The target is a STAS domain-containing protein from Gemmatimonadota.

Target sequence: MSSIAVVEAPVPSLVAPFRLTSDHRLDFRRASLEALAAAAQAGEPAVSIDLTRTIELDASGLGVLVLLQKRARERGLRTRLVNPARAVREMLQLTRLDSLFELVTLE

Starting antibody Fv, numbered sequentially along each chain: VH: EVKLVESGGGLVQPGGSRKLSCAASGFTLSTYAIAWVRQAPGKGPEWVAFIIGIQSYKYYADTVTGRFTISRENAKNTLYLEMSSLRSEDTAMYYCARDSQREGYGERLEYWGQGTSVTVSS VL: DVVMTQTPLSLPVSLGDQASISCRSSQSLVDDNGRTFLHWYLQKPGQSPKLLIYKVSKRASGVPDRFSGSGSGTDFTLKISRVEAEDLGVYFCSQAFSEIPTFGGGTKLEIK

Every structure and binding outcome described here was predicted by computation rather than measured.

## Mutant 1: heavy-chain E103R and G106D

Heavy-chain E103R and G106D, both in CDR-H3, together increased predicted affinity. E103 had only grazed target V11, P12 and V15, whereas the longer arginine packed against V11. Position 106 made no lasting contact either way, and heavy-chain Y105 traded target D50 and T52 for F18. Arginine's aliphatic stem may suit this nonpolar stretch, but neither substitution was tested alone. The pair became the current lead.

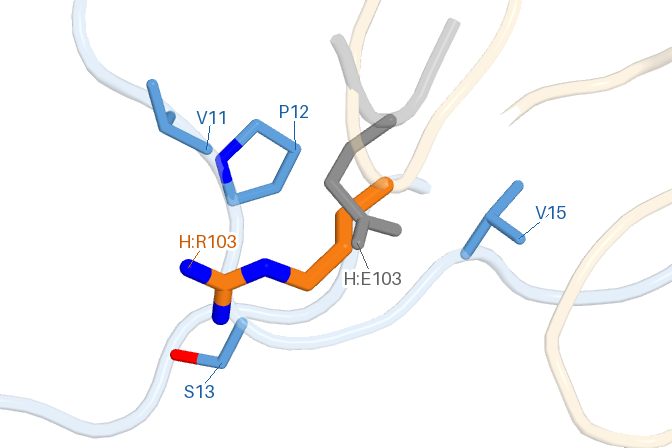
Heavy-chain E103R near target V11, P12 and V15, with the old side chain gray, the new one orange and target residues blue. In every panel, a dashed line is a polar contact in that particular model; the text follows the consensus of the predictions, so the two can differ.

## Mutant 2: light-chain N33Q

With light-chain N33Q in CDR-L1, the antibody was less likely to bind, by the model. N33 had hydrogen-bonded to target R89 and the backbone of N83 and P84. Glutamine's extra methylene might misplace the amide, though the mutant's position on the target was too uncertain to tell. N33 stayed.

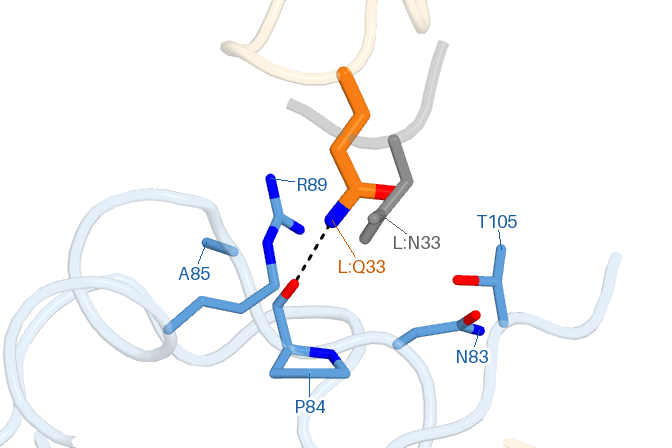
Light-chain N33Q beside target N83, P84 and R89.

## Mutant 3: heavy-chain Y105F, light-chain S98Q

Combining heavy-chain Y105F with light-chain S98Q sharply decreased predicted affinity. Y105 in CDR-H3 had rested against target V15, F18 and R53, while S98 in CDR-L3 hydrogen-bonded to R53 through its backbone. No reliable complex emerged, so contacts could not explain the loss. The pair was dropped.

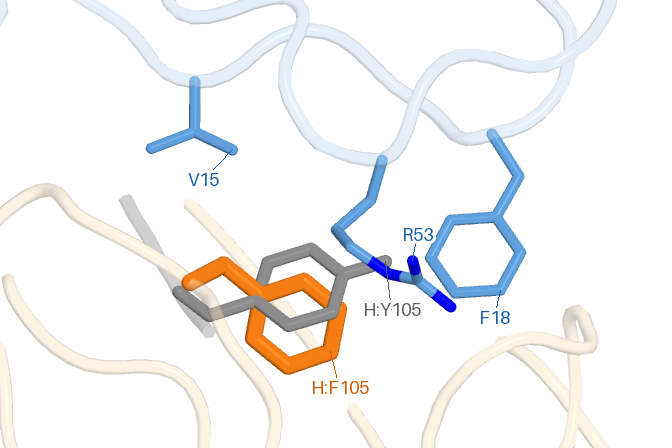
Heavy-chain Y105F with target V15, F18 and R53.

## Mutant 4: heavy-chain Q55G, light-chain F97V

Heavy-chain Q55G with light-chain F97V left predicted affinity about unchanged. Q55 in CDR-H2 had packed against target L14 and A31, and glycine merely brushed A31. In CDR-L3, valine lost the backbone hydrogen bond that F97 made to target R53. Either these contacts mattered little or opposing effects cancelled. The current lead was retained.

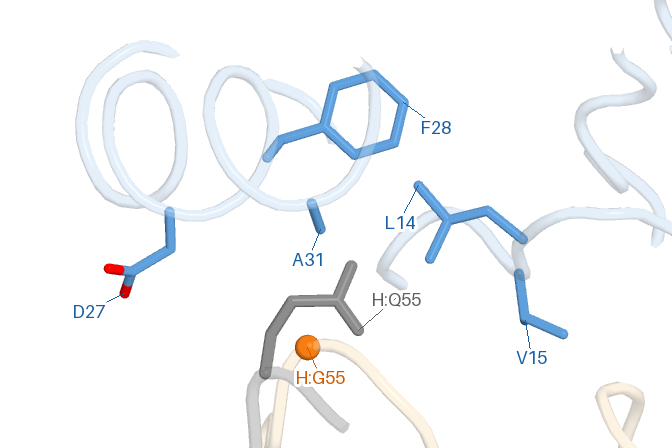
Heavy-chain Q55G near target L14 and A31.

## Mutant 5: heavy-chain Q55A

Predicted affinity increased greatly with heavy-chain Q55A. Alanine gave up the packing against target L14 and A31, and its backbone hydrogen-bonded to R30 in the target helix. Nearby, heavy-chain Y57 gained packing against target V15 and A16 and a hydrogen bond to the V15 backbone. A small side chain, less flexible than glycine, probably let CDR-H2 settle more favorably. This became the current lead.

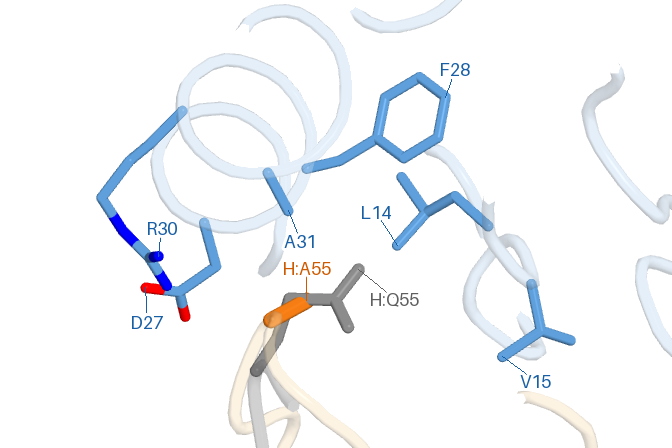
Heavy-chain Q55A beside target L14, R30 and A31.

## Mutant 6: heavy-chain A55W

Heavy-chain A55W made the antibody far less likely to bind, by the model. Tryptophan reached target P17, D27 and F28, but the bond to R30 disappeared, as did heavy-chain Y57's contacts with target V15 and A16. The bulky ring apparently bought its own packing by displacing the loop. A55 was kept.

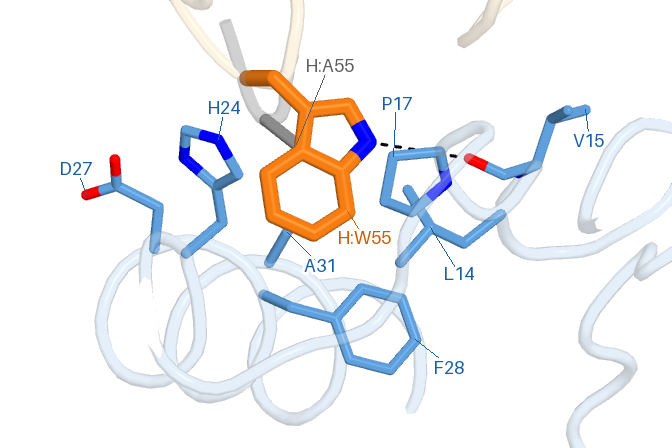
Heavy-chain A55W among target P17, D27 and F28.

## Mutant 7: heavy-chain E107G, light-chain R35H

Heavy-chain E107G plus light-chain R35H increased predicted affinity. In CDR-L1, histidine preserved arginine's hydrogen bond to the target L106 backbone and added packing and a backbone bond at target E107. In CDR-H3, glycine removed a salt bridge to target R53, and heavy-chain Y105 lost its packing with target V15 and a bond to the F18 backbone. The histidine may have outweighed those losses, or the salt bridge may have been worth little. Both substitutions were carried forward.

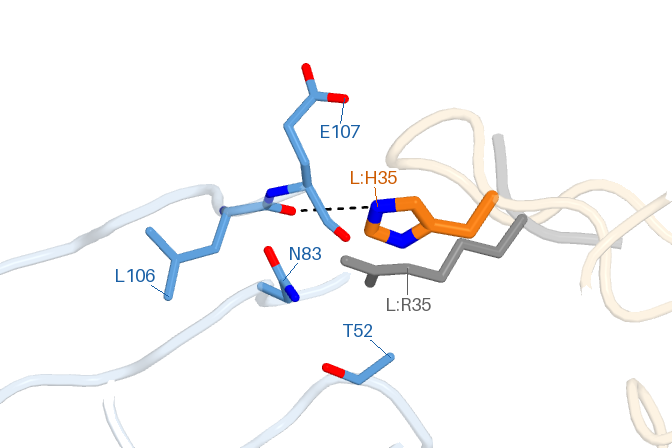
Light-chain R35H near target L106 and E107.

## Mutant 8: heavy-chain Y59V

Predicted affinity decreased with heavy-chain Y59V in CDR-H2. Tyrosine had packed against target F18 and hydrogen-bonded to its backbone, and the short, nonpolar valine did neither. Heavy-chain I54 found new packing, but A55 and Y57 lost their bonds to target R30 and V15, suggesting that Y59 helped position the whole loop. Y59 stayed.

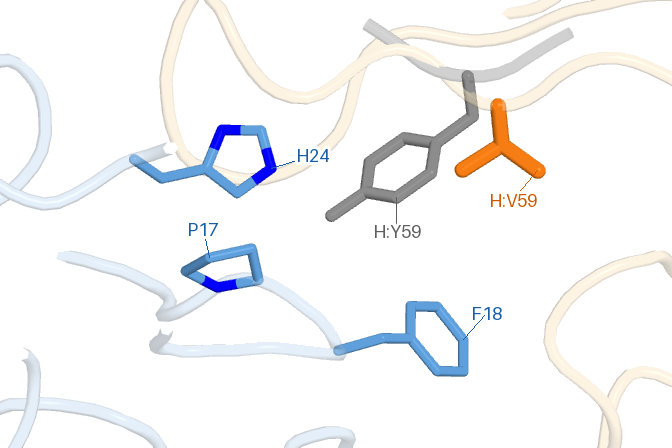
Heavy-chain Y59V beside target P17, F18 and H24.

## Mutant 9: heavy-chain G107S

The heavy-chain G107S mutant was less likely to bind, by the model. Serine hydrogen-bonded to target R53, which glycine had scarcely reached, and heavy-chain Y105 regained target V15. However, heavy-chain F50 and R102 came away from target F18 and V11, respectively. The new bond perhaps did not repay that rearrangement, and G107 remained.

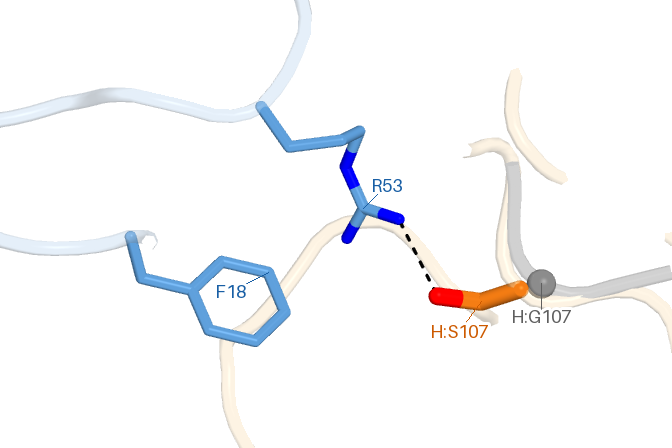
Heavy-chain G107S with target F18 and R53.

## Mutant 10: heavy-chain Y105F

On its own, heavy-chain Y105F increased predicted affinity. Without its hydroxyl, the ring stayed against target R53 but left F18. The backbones of light-chain S98 and E99 replaced that of F97 in bonding to target R53, and light-chain F37 moved from R53 to target T52. Phenylalanine plausibly let the arginine sit better against CDR-L3. The loss in mutant 3 may therefore have reflected S98Q or the earlier background. This became the current lead.

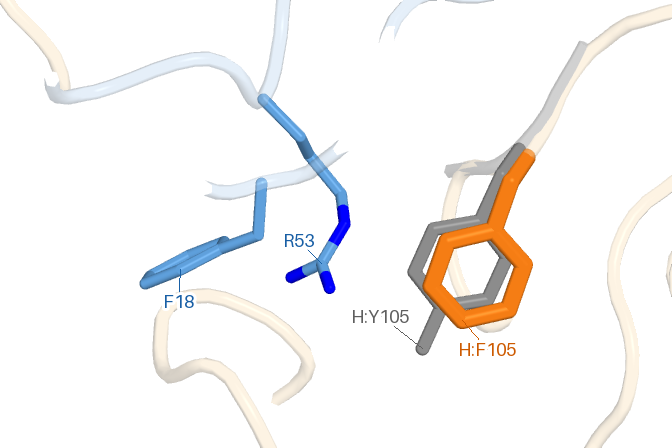
Heavy-chain Y105F next to target F18 and R53.

## Mutant 11: heavy-chain R103G and F105Y

Heavy-chain R103G with the reversion F105Y decreased predicted affinity steeply. R103 had packed against target P12 and S13, bonded to the P12 backbone and paired backbone to backbone with V15, whereas glycine kept only glancing contact. Tyrosine at 105 packed against target F18 instead of R53. The drop exceeded the gain from Y105F, hinting that losing the arginine also hurt. Neither substitution was kept.

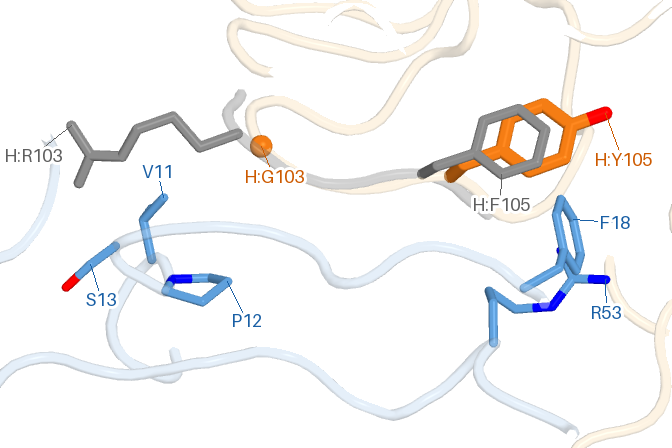
Heavy-chain R103G and F105Y with target P12, S13, F18 and R53.

## Mutant 12: heavy-chain Y57G

By the model, heavy-chain Y57G made binding less likely. This CDR-H2 tyrosine had lain against target A16, P17, H24 and D27 while bonding to the V15 backbone, and glycine only skimmed H24. Heavy-chain I54 and A55 also lost their bonds to target R30. New packing by heavy-chain F50, I52 and I54 seemingly could not replace the ring, so Y57 stayed.

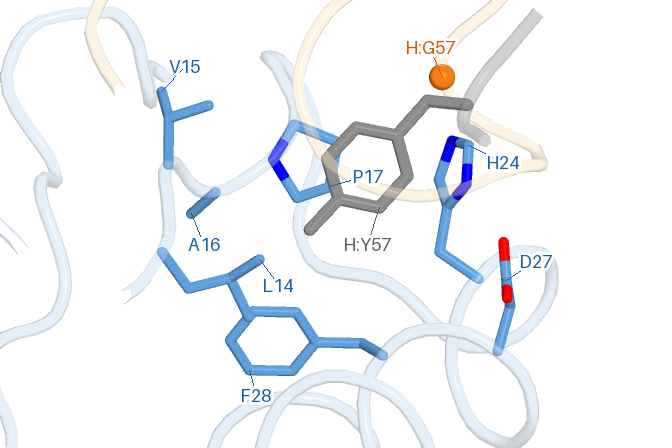
Heavy-chain Y57G among target V15, A16, P17, H24 and D27.

## Mutant 13: heavy-chain I54F

Heavy-chain I54F in CDR-H2 decreased predicted affinity. Phenylalanine packed against target L14, A31 and A35 but gave up the backbone bond to R30. In CDR-H3, R102 left target V11 and R103 lost its backbone pairing with target V15. As with A55W, extra hydrophobic bulk appeared to disturb the surrounding fit. I54 was retained.

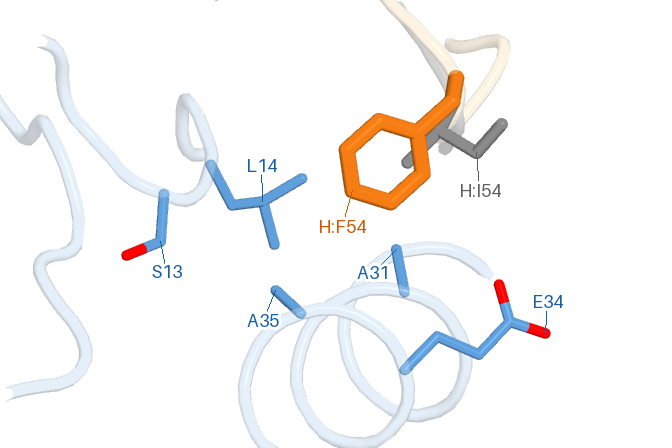
Heavy-chain I54F near target L14, A31 and A35.

## Mutant 14: heavy-chain Y57F

With heavy-chain Y57F, predicted affinity decreased. The ring still packed against target A16, P17 and H24, with F28 replacing D27, but it could not hydrogen-bond to the V15 backbone. The bonds from heavy-chain I54 and A55 to target R30 also vanished, suggesting that the hydroxyl helped hold CDR-H2 in place. The current lead stood.

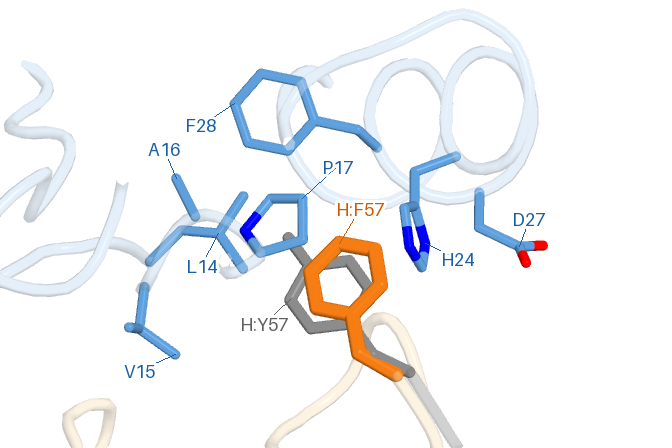
Heavy-chain Y57F beside target V15, P17, H24 and F28.

## Mutant 15: light-chain D32G

Light-chain D32G left the antibody less likely to bind, by the model. This CDR-L1 aspartate had packed against target A85 and R86, bonded to the R86 backbone and formed a salt bridge with its side chain. Glycine made none of these contacts. A short acidic side chain seemed well matched to this basic site, and D32 was kept.

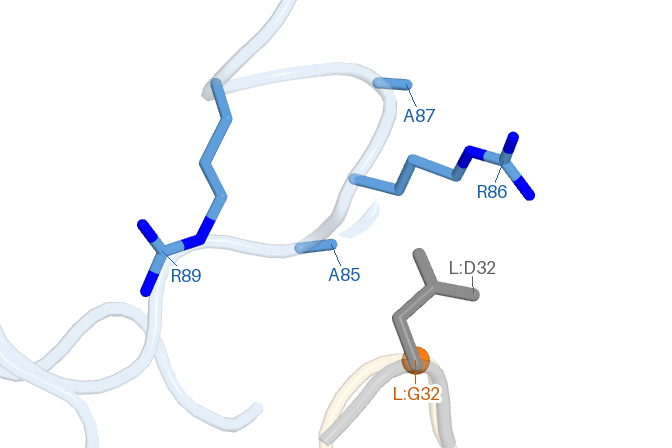
Light-chain D32G next to target A85 and R86.

## Mutant 16: heavy-chain Y59R, light-chain K55Y

Pairing heavy-chain Y59R with light-chain K55Y greatly decreased predicted affinity. Arginine lost tyrosine's hold on target F18, and heavy-chain A55 and Y57 again lost their hydrogen bonds. Light-chain position 55, in CDR-L2, stayed peripheral, grazing target E107 before and T52 afterward. The contacts pointed toward Y59R, although the two effects were not separated. Both were discarded.

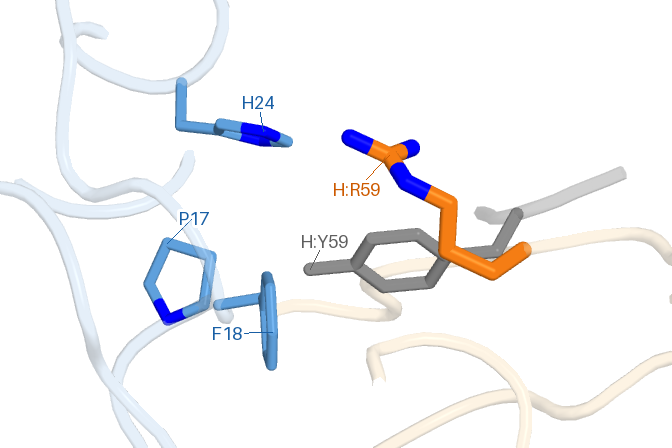
Heavy-chain Y59R near target P17, F18 and H24.

## Mutant 17: heavy-chain Y59T, light-chain E99R

The mutant carrying heavy-chain Y59T and light-chain E99R was far less likely to bind, by the model. Threonine lost both interactions with target F18, and heavy-chain A55 lost its bond to target R30. In CDR-L3, arginine retained glutamate's packing against target F18 and its backbone bond to R53. Positive charge near target R19 and R53 may have added to the cost, but E99R was not tested alone. Neither substitution was adopted.

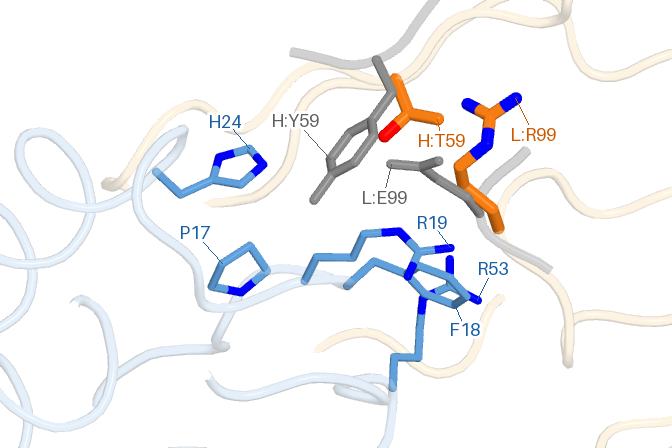
Light-chain E99R and heavy-chain Y59T with target F18, R19 and R53.

## What the predictions favored

The best design was mutant 10, with far higher predicted affinity than the start and a confidently modelled interface. It carried heavy-chain Q55A, E103R, Y105F, G106D and E107G, plus light-chain R35H.

Final sequence: VH: EVKLVESGGGLVQPGGSRKLSCAASGFTLSTYAIAWVRQAPGKGPEWVAFIIGIASYKYYADTVTGRFTISRENAKNTLYLEMSSLRSEDTAMYYCARDSQRRGFDGRLEYWGQGTSVTVSS VL: DVVMTQTPLSLPVSLGDQASISCRSSQSLVDDNGHTFLHWYLQKPGQSPKLLIYKVSKRASGVPDRFSGSGSGTDFTLKISRVEAEDLGVYFCSQAFSEIPTFGGGTKLEIK

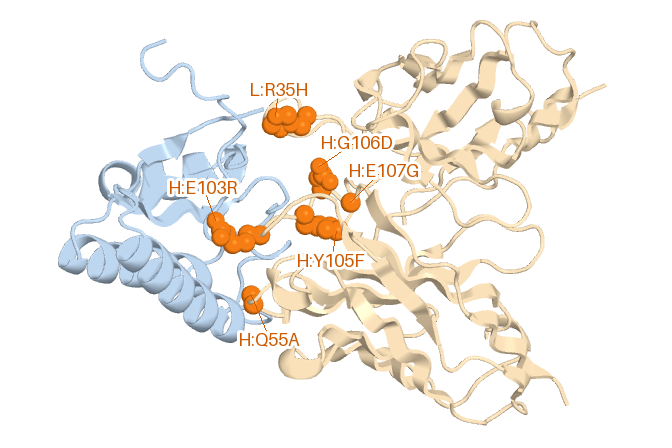
The final complex, with the target pale blue, the binder pale orange and side chains that differ from the start as orange spheres.

On the heavy chain, the predictions favored tyrosines at 57 and 59, each combining ring packing with a hydrogen bond to the target's V15 to F18 backbone. Isoleucine at 54 and alanine at 55 let the CDR-H2 backbone reach target R30. CDR-H3 did best with arginine at 103 along target P12 to V15, phenylalanine at 105 against target R53, and glycine rather than serine at 107.

On the light chain, they favored aspartate at 32 for target R86, the short amide of N33 for the target N83 and P84 backbone, and a CDR-L3 backbone placed to bond with target R53. Histidine at 35 engaged the target's C-terminus, though it was only tested in a pair.

The predictions argued against aromatic bulk at heavy-chain 54 or 55, replacing either anchoring tyrosine, and trimming well-engaged side chains to glycine. A new contact was generally a poor trade when it cost the backbone hydrogen bonds around CDR-H2.